The binder covers a two-part surface on an antibiotic biosynthesis monooxygenase from Actinomycetota. One part is a helical stretch bearing methionine, alanine and glutamine side chains, and the other is a beta strand whose backbone is open to hydrogen bonding. The binder is a nanobody, numbered sequentially along its chain rather than by an antibody scheme. All structures here are computed, so every effect on binding is a prediction, not a measurement.

Target sequence: MVIIAGTIQMDPDKVADAMPAIVALMTATWAEDGCIDYVLSADPVRAGGIRIFEKWESDEALAAHMKAPHMAEFQQKAGDFGITAMSVERFDGATASKLI

Starting nanobody: QVQLVETGGGLVQPGGSLRLSCTASGFSIRNAILRWVRQAPGKGLEWLSGIAVSIDFITYADSVKGRFTISRDNAKNTLYLQMNSLQPDDTAVYFCAATPTREEGTTIYINPTEYWGQGTQVTVSS

Predicted complex (target, then binder):
């Protein structure tokens, strides 16, 4: 299982305008084979911050996602969001166990 | 001083091929988001392809997918666009553009200043 966690910082004034594209990306990604979880969420504290969390069954599923048409469409639209920083990390070999 | 210079444009027959080059000075292309954009006569700008250098992430517009290939040579500080199966509606001025980035740890910082070349003319005509 592969975990992706990270952040995007964008112009706070553009978050509302970006939200339709973010929702479209998430909705299309949920239909992908091997997508367990996929979230881009506005940070409630950091204005303009977007939190990224993804779970993928395999490296192959993640690789297919990176080439998907809806990823290319989002990246093209993201040019308008005033993005100033990104930090995205990959965690391999994750094993889930129930905490609560 | 930051500069981008496109070369490789010209006249080509339908079905032909060209390779465009964009040579950067004043920054390393390793630290940039780079793209190709074109402007056909009387039209607006059309994004064609881009590369986010630090993760080697390449994307294409549907209109050129399968015909155009973006690539780079970091040692020559040069971006390329291989254009195959050219048609008359590919006639345009082709620009390269760059948005410089800076990596610190796992974070990529993106400079909002955008740099453009002067463009190179591609004409597809019989």
């Amino acid at each position: 299982m592969v975990i992706i966690a990270g952040t995007i910082q964008m112009d706070p004034d553009k978050v509302a305008d970006a939200m339709p594209a973010i929702v479209a990306l998430m909705t299309a990604t949920w239909a992908e084979d091997g997508c367990i979880d996929y979230v881009l969420s506005a940070d409630p504290v950091r204005a303009g911050g977007i939190r990224i969390f993804e779970k993928w069954e395999s490296d192959e599923a993640l690789a297919a996602h990176m080439k998907a048409p809806h990823m290319a469409e989002f990246q093209q639209k993201a040019g308008d969001f005033g993005i100033t920083a990104m930090s995205v990390e990959r965690f391999d070999g994750a094993t889930a166990s129930k905490l609560i | 001083q930051v500069q981008l210079v496109e070369t490789g444009g010209g006249l080509v027959q339908p079905g032909g091929s060209l390779r465009l080059s964009c040579t950067a000075s004043g920054f390393s292309i390793r630290n940039a988001i780079l793209r190709w954009v074109r402007q056909a006569p009387g039209k607006g700008l059309e994004w064609l392809s881009g590369i986010a250098v630090s993760i080697d992430f390449i994307t294409y517009a549907d209109s050129v997918k399968g015909r155009f290939t973006i690539s780079r040579d970091n040692a020559k500080n040069t971006l390329y666009l291989q254009m195959n199966s050219l048609q008359p509606d590919d006639t345009a001025v082709y620009f390269c553009a760059a948005t410089p980035t800076r990596e610190e740890g796992t974070t990529i910082y993106i400079n909002p200043t955008e740099y453009w070349g002067q463009g190179t003319q591609v004409t597809v005509s019989s």

At the start, the nanobody's CDR2 loop faces the helical stretch, with Phe57 against target Met66 and Gln75, and Thr59 against target Ala72. Framework residue Trp47 rests on target Gln76. The CDR3 loop, from Thr106 to Ile110, runs along the target's strand. Each design adds mutations to the best design so far, always in the nanobody.

The first design combines F57I and I110H, and is predicted to be a worse binder than the starting nanobody. Phe57 loses the ring that lies against target Met66 and Gln75, while a more polar histidine replaces the isoleucine touching target Thr84 and Met86. The variant cannot be placed reliably on the target, and either mutation could be responsible. Neither is kept.

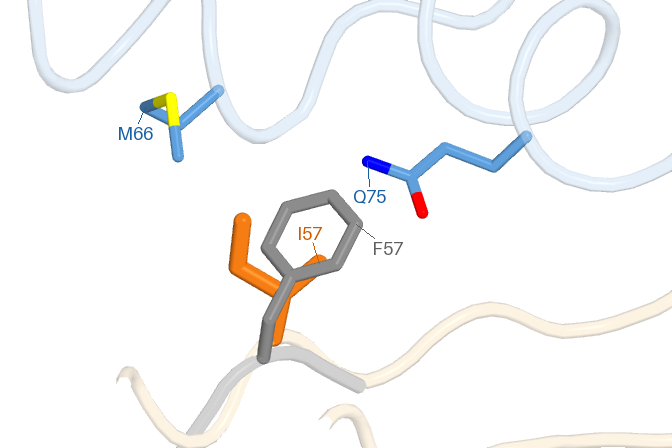
F57I is overlaid on the earlier design's pose near target Met66 and Gln75, with the old side chain gray, the new one orange and target residues blue. The close-ups each come from a single predicted structure, whose polar contacts are dashed; a bond that most other predictions lack is treated as absent in the text.

With T106G and T113F, predicted engagement of the target wanes. Binder Thr106 hydrogen-bonds to target Ser87 through both backbone and side chain and touches target Glu89, whereas binder Thr113 makes no lasting contact. Glycine may loosen the loop, or phenylalanine may disturb it, but no dependable model of the complex emerges to settle the matter. Both are dropped.

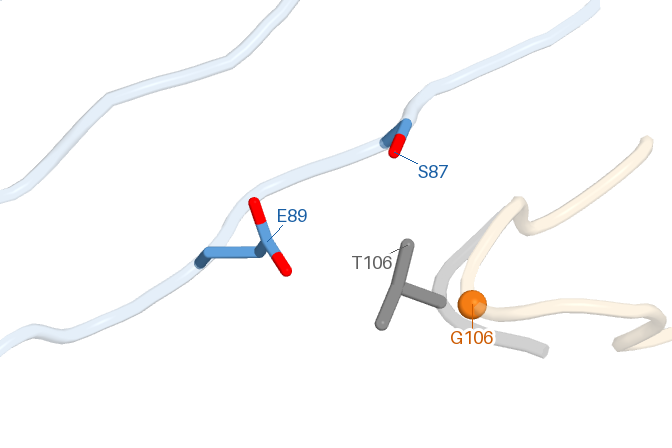
T106G is shown with target Ser87 and Glu89.

The binder bearing F57W is expected to engage the target more tightly than the starting nanobody does. Tryptophan keeps the contacts with target Met66 and Gln75, reaches Met71 as well, and hydrogen-bonds to the Met66 backbone. Binder Thr59 also gains a hydrogen bond to target Gln75. The indole probably suits this spot because it offers flexible methionines a broad face and carries an NH donor that phenylalanine lacks. F57W is carried forward.

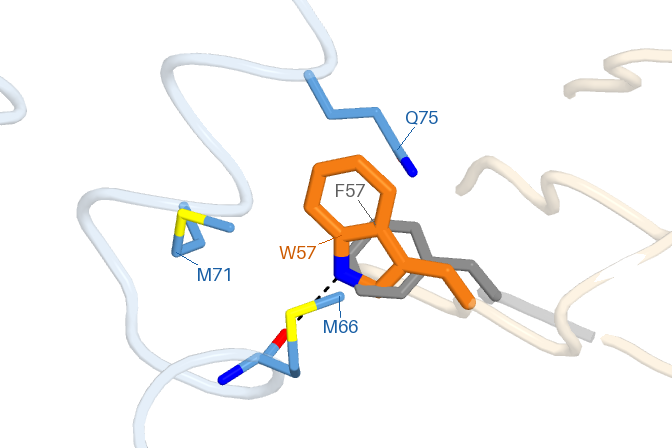
F57W is shown with target Met66, Met71 and Gln75.

I108M with I110S leaves the nanobody a far weaker binder in the prediction. Beforehand, binder Ile108 and Ile110 pair their backbones with target Met86 and Thr84, respectively, and Ile110 nestles against target Ile83, Thr84 and Met86. Serine would offer that patch much less nonpolar surface, although the new contacts are uncertain and the methionine may share the blame. The pair is discarded.

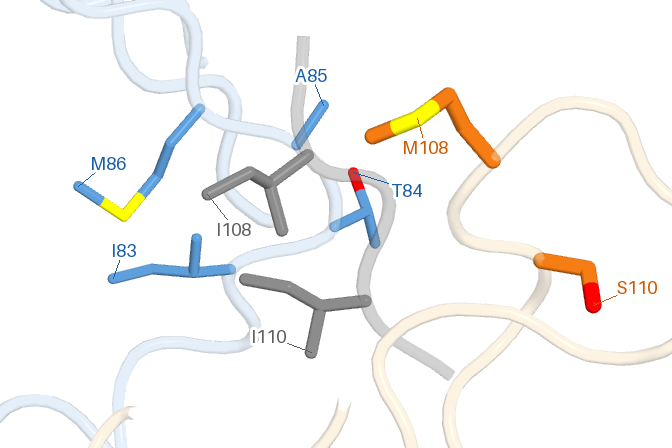
I108M and I110S are overlaid on the earlier pose beside target Ile83 through Met86.

The design with A52F and I110L is predicted to be a better binder than the best design so far. Binder Ala52 has no consistent contact, but Phe52 reaches target Met86. Leu110 preserves the isoleucine's backbone bond and its contacts with target Ile83, Thr84 and Met86. Extra nonpolar cover for that methionine is a plausible explanation, though the leucine's different shape could also contribute. Both mutations are kept.

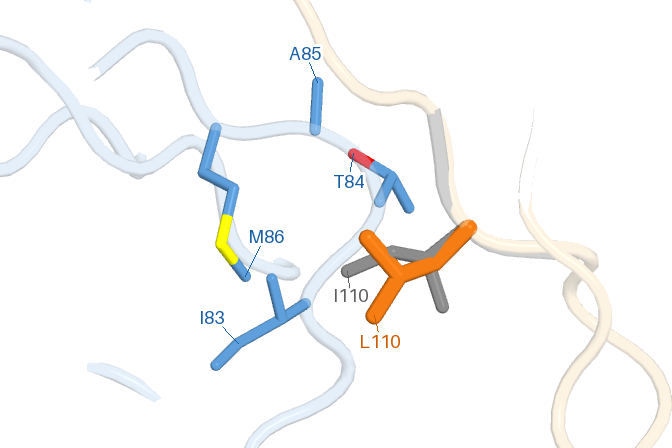
I110L is shown with target Ile83, Thr84, Ala85 and Met86.

Modelled engagement weakens with T106F and T107N. Phe106 retains the backbone bond to target Ser87 and the contact with Glu89, but loses threonine's side-chain bond to Ser87. Binder Thr107 only grazes the strand, whereas Asn107 hydrogen-bonds to target Ser87, and binder Ile108 now leans on target Met86. With gains as well as a loss, the contacts do not readily explain the result. Neither mutation stays.

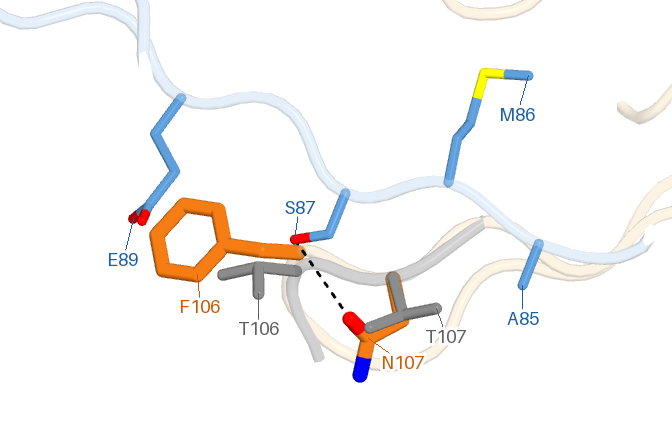
T106F and T107N are shown with target Ala85, Met86, Ser87 and Glu89.

The binder bearing T106Q and Y109S is predicted to hold the target far less tightly than the best design so far. It gives up the threonine hydroxyl that bonds to target Ser87 and the tyrosine ring that lies over target Ala85. Its position on the target is uncertain, and this design alone cannot separate the two losses. It is set aside.

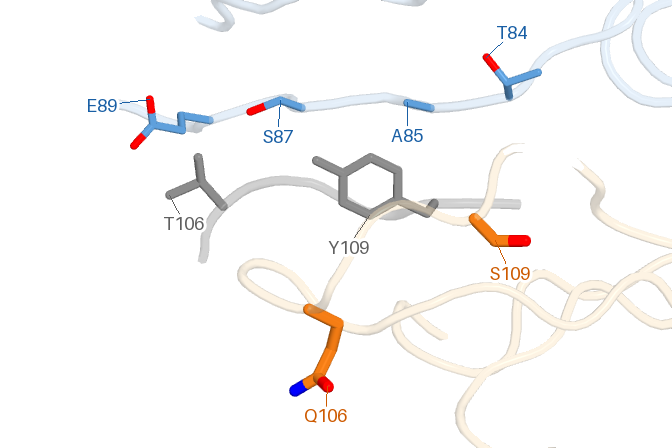
T106Q and Y109S are overlaid on the earlier pose near target Thr84, Ala85, Ser87 and Glu89.

W57Q with T106Y makes for a much weaker predicted binder. Gln57 still touches target Met66, but loses tryptophan's bond to that backbone and its contacts with Met71 and Gln75. Tyr106 keeps the backbone bond to target Ser87 and the contact with Glu89, without the side-chain bond. Both loops lose something, so both may contribute, and the mutations are dropped.

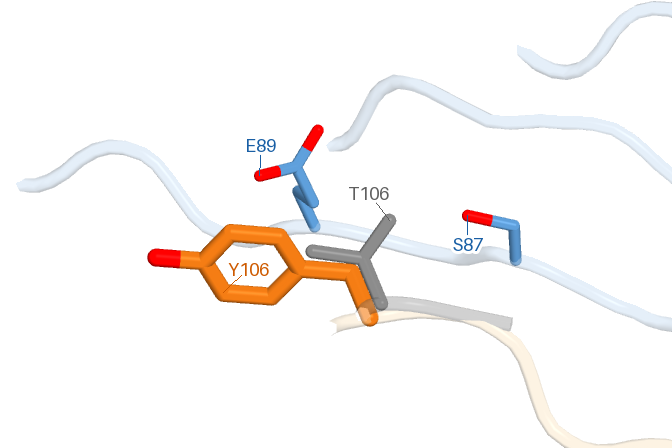
T106Y is shown with target Ser87 and Glu89.

The design with I108M and L110H is computed to be a far worse binder than the best design so far, and is not kept. Both original residues pair their backbones with the target's strand, and no trustworthy placement shows whether their replacements do. Histidine's polar ring may sit poorly where leucine meets target Ile83 and Met86. Methionine also lacks the beta branching that helps isoleucine favor an extended backbone.

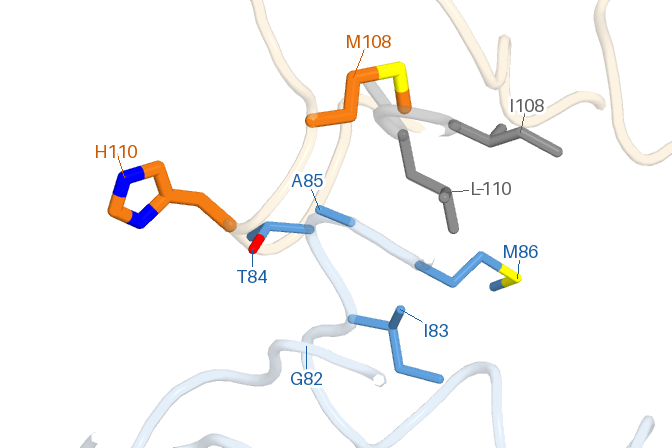
L110H and I108M are overlaid on the earlier pose beside target Gly82 through Met86.

With T107I and L110D, predicted engagement falls sharply. Binder Thr107 only brushes the strand, so suspicion falls mainly on putting a charge where Leu110 meets nonpolar target Ile83 and Met86. Burying a carboxylate without a partner is generally costly. Still, the two mutations come together and the bound arrangement is unresolved, so this remains an inference. Both are discarded.

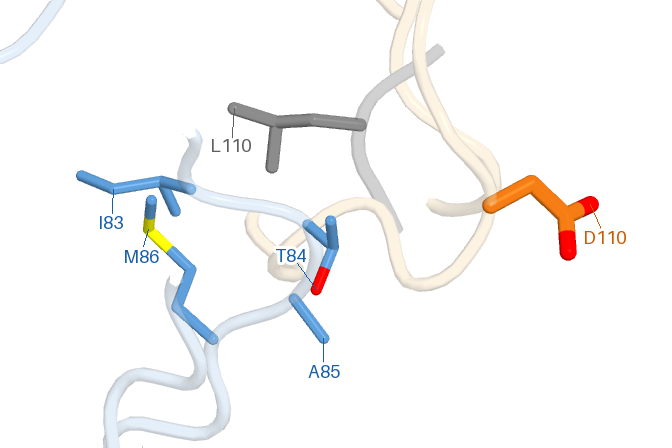
L110D is overlaid on the earlier pose beside target Ile83 through Met86.

The binder bearing Y109S alone is expected to engage far less tightly than the best design so far. Tyr109 rests on target Ala85, and with serine in its place the nanobody has no well-defined position on the target. The ring may shield the small alanine and nearby backbone from water, or help CDR3 hold its shape. This mutation could by itself account for the earlier result with T106Q and Y109S. Tyr109 stays.

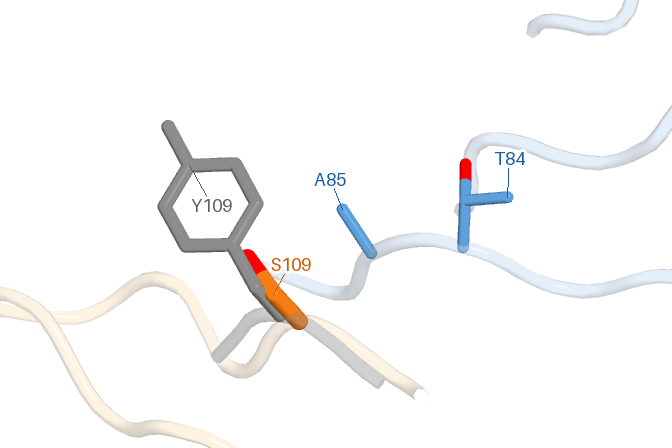
Y109S is shown with target Thr84 and Ala85.

W57F with L110I leaves a far weaker binder in the model. Both positions return to their starting residues while binder Phe52 remains. Phe57 touches target Met66 and Gln75 but loses Met71 and the bond to the Met66 backbone. Ile110 still bonds to and touches target Thr84, but no longer meets Ile83 or Met86. Isoleucine reaches both in an earlier design, so its fit seems to depend on its surroundings. Neither reversion is kept.

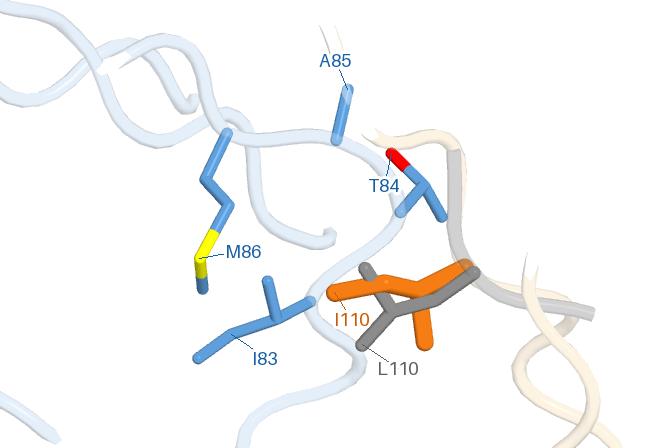
L110I is shown with target Ile83 through Met86.

The design with T59N and T106N is predicted to bind better than the best design so far. Asn59 stays against target Ala72 and trades threonine's contacts with Gln75 for a hydrogen bond to the Met66 backbone. Asn106 keeps the backbone bond to target Ser87, while its side chain bonds to Glu89 instead of Ser87. Asparagine's amide reaches farther than threonine's hydroxyl, which may let it find better partners at either position or both. The two are carried forward together.

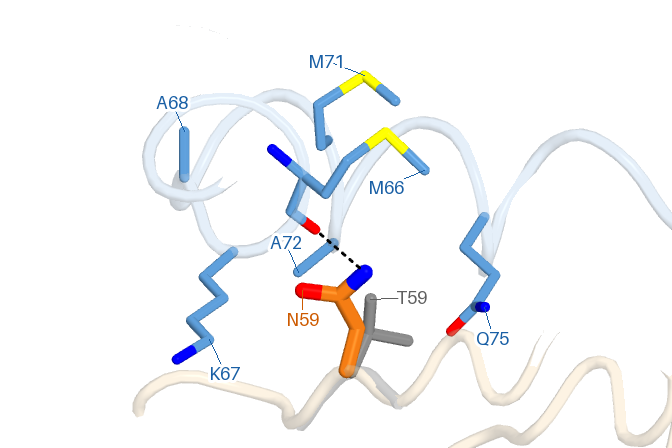
T59N is shown with target Met66, Lys67, Ala68, Met71, Ala72 and Gln75.

Computed engagement wanes with W57L. Leucine touches only target Met66, losing the bond to its backbone and the contacts with Met71 and Gln75. Binder Asn59 picks up a hydrogen bond to target Gln75, which apparently does not compensate. Being nonpolar seems insufficient here without tryptophan's reach and donor, and Trp57 is retained.

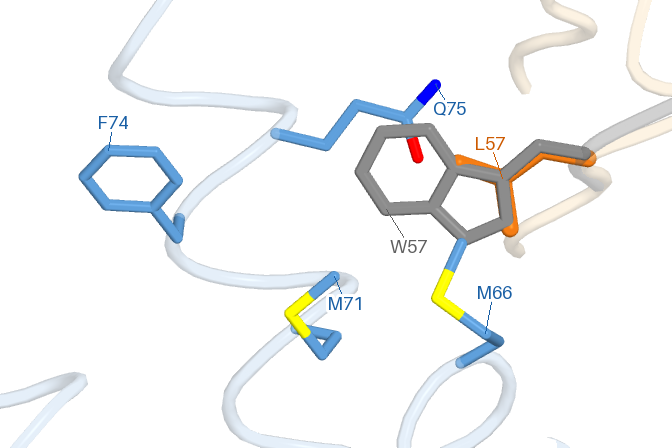
W57L is shown with target Met66, Met71, Phe74 and Gln75.

The binder bearing T107S and I108F is predicted to engage less tightly than the best design so far. Ser107, like threonine, only skims the strand, and Phe108 keeps the backbone bond to target Met86 without adding a contact through its ring. Elsewhere, target Gln75 loses its contact with binder Trp57 and gains a bond from binder Asn59. The mutations may shift how the nanobody sits, though the local contacts give no clear cause. Both are dropped.

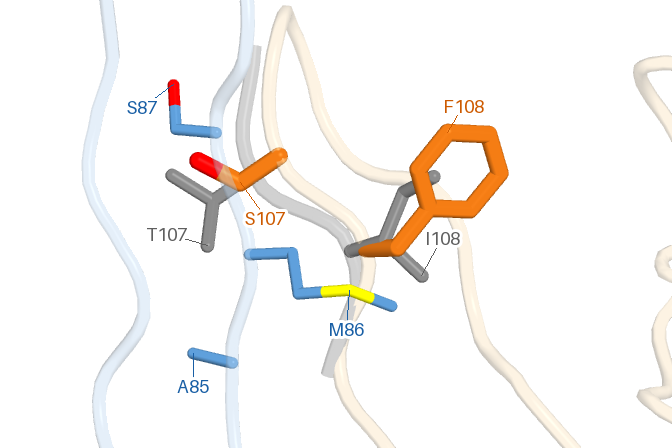
I108F and T107S are shown with target Ala85, Met86 and Ser87.

W57Q on its own leaves a much weaker predicted binder. Here glutamine both touches target Met66 and bonds to its backbone, but it misses Met71 and Gln75. New contacts from binder Asn59 to target Gln75 and from binder Thr107 to target Ser87 do not rescue it. This suggests that the hydrogen bond cannot stand in for the broad ring, and the mutation is discarded.

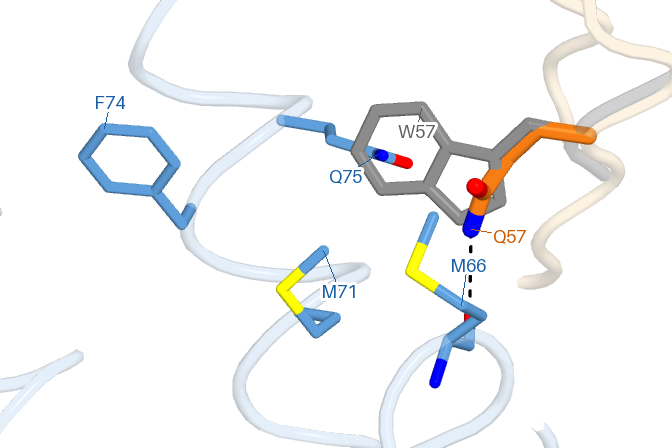
W57Q is shown with target Met66, Met71, Phe74 and Gln75.

The W57F design is predicted to be a worse binder than the best design so far. Phenylalanine here touches target Met66, Met71 and Gln75, just as tryptophan does, but cannot donate the bond to the Met66 backbone. Binder Asn59 again bonds to target Gln75. The loss is smaller than with glutamine, suggesting that nonpolar bulk matters most, with tryptophan's donor or extra size adding to it. Trp57 stays.

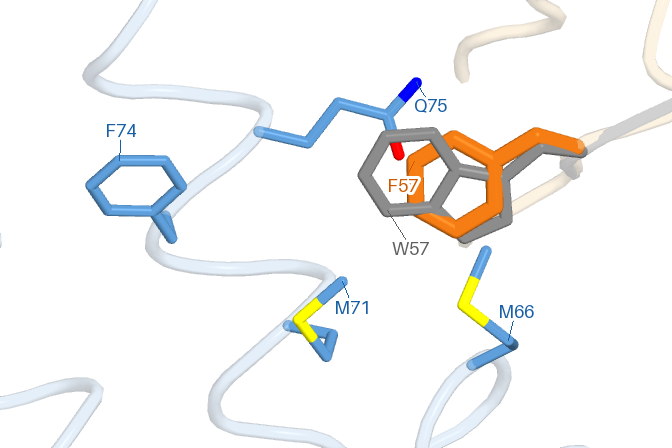
W57F is shown with target Met66, Met71, Phe74 and Gln75.

The best design overall carries A52F, F57W, T59N, T106N and I110L. It is predicted to bind far better than the starting nanobody, and its interface is modelled with confidence.

Final nanobody: QVQLVETGGGLVQPGGSLRLSCTASGFSIRNAILRWVRQAPGKGLEWLSGIFVSIDWINYADSVKGRFTISRDNAKNTLYLQMNSLQPDDTAVYFCAATPTREEGNTIYLNPTEYWGQGTQVTVSS

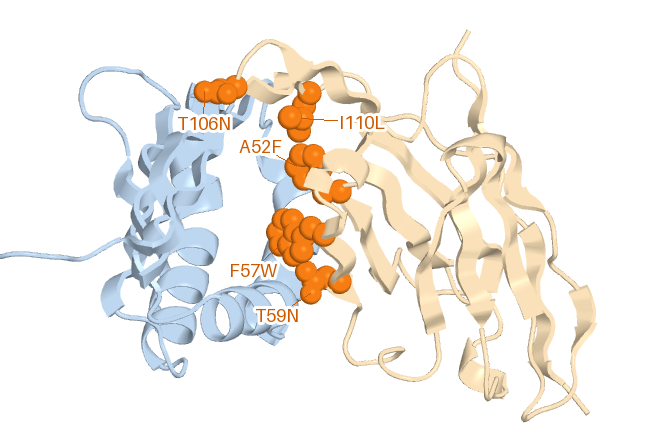
The whole final complex is shown with the target pale blue, the binder pale orange and the side chains that differ from the start as orange spheres.

On the helical side of this target, the predictions favor tryptophan at binder position 57, where one side chain spans target Met66, Met71 and Gln75 and bonds to the Met66 backbone. Phenylalanine and leucine fall short, and glutamine far more so. Binder Asn59 bonds to the same target residue, and framework Trp47 rests on target Gln76.

Along the strand, they favor a CDR3 whose backbone bonds to the target at binder positions 106, 108 and 110, with Tyr109 over target Ala85 and nonpolar Leu110 and Phe52 around target Met86. Asparagine at binder position 106 offers target Glu89 a polar partner. The support for Phe52 with Leu110, and for Asn59 with Asn106, comes from paired mutations.

The clearest things to avoid are replacing binder Trp57 and shrinking Tyr109 to serine. Designs with polar or charged residues at position 110, aromatics or glycine at 106, or substitutes for Ile108 are also predicted to bind less well, although each carries a second mutation that may share responsibility.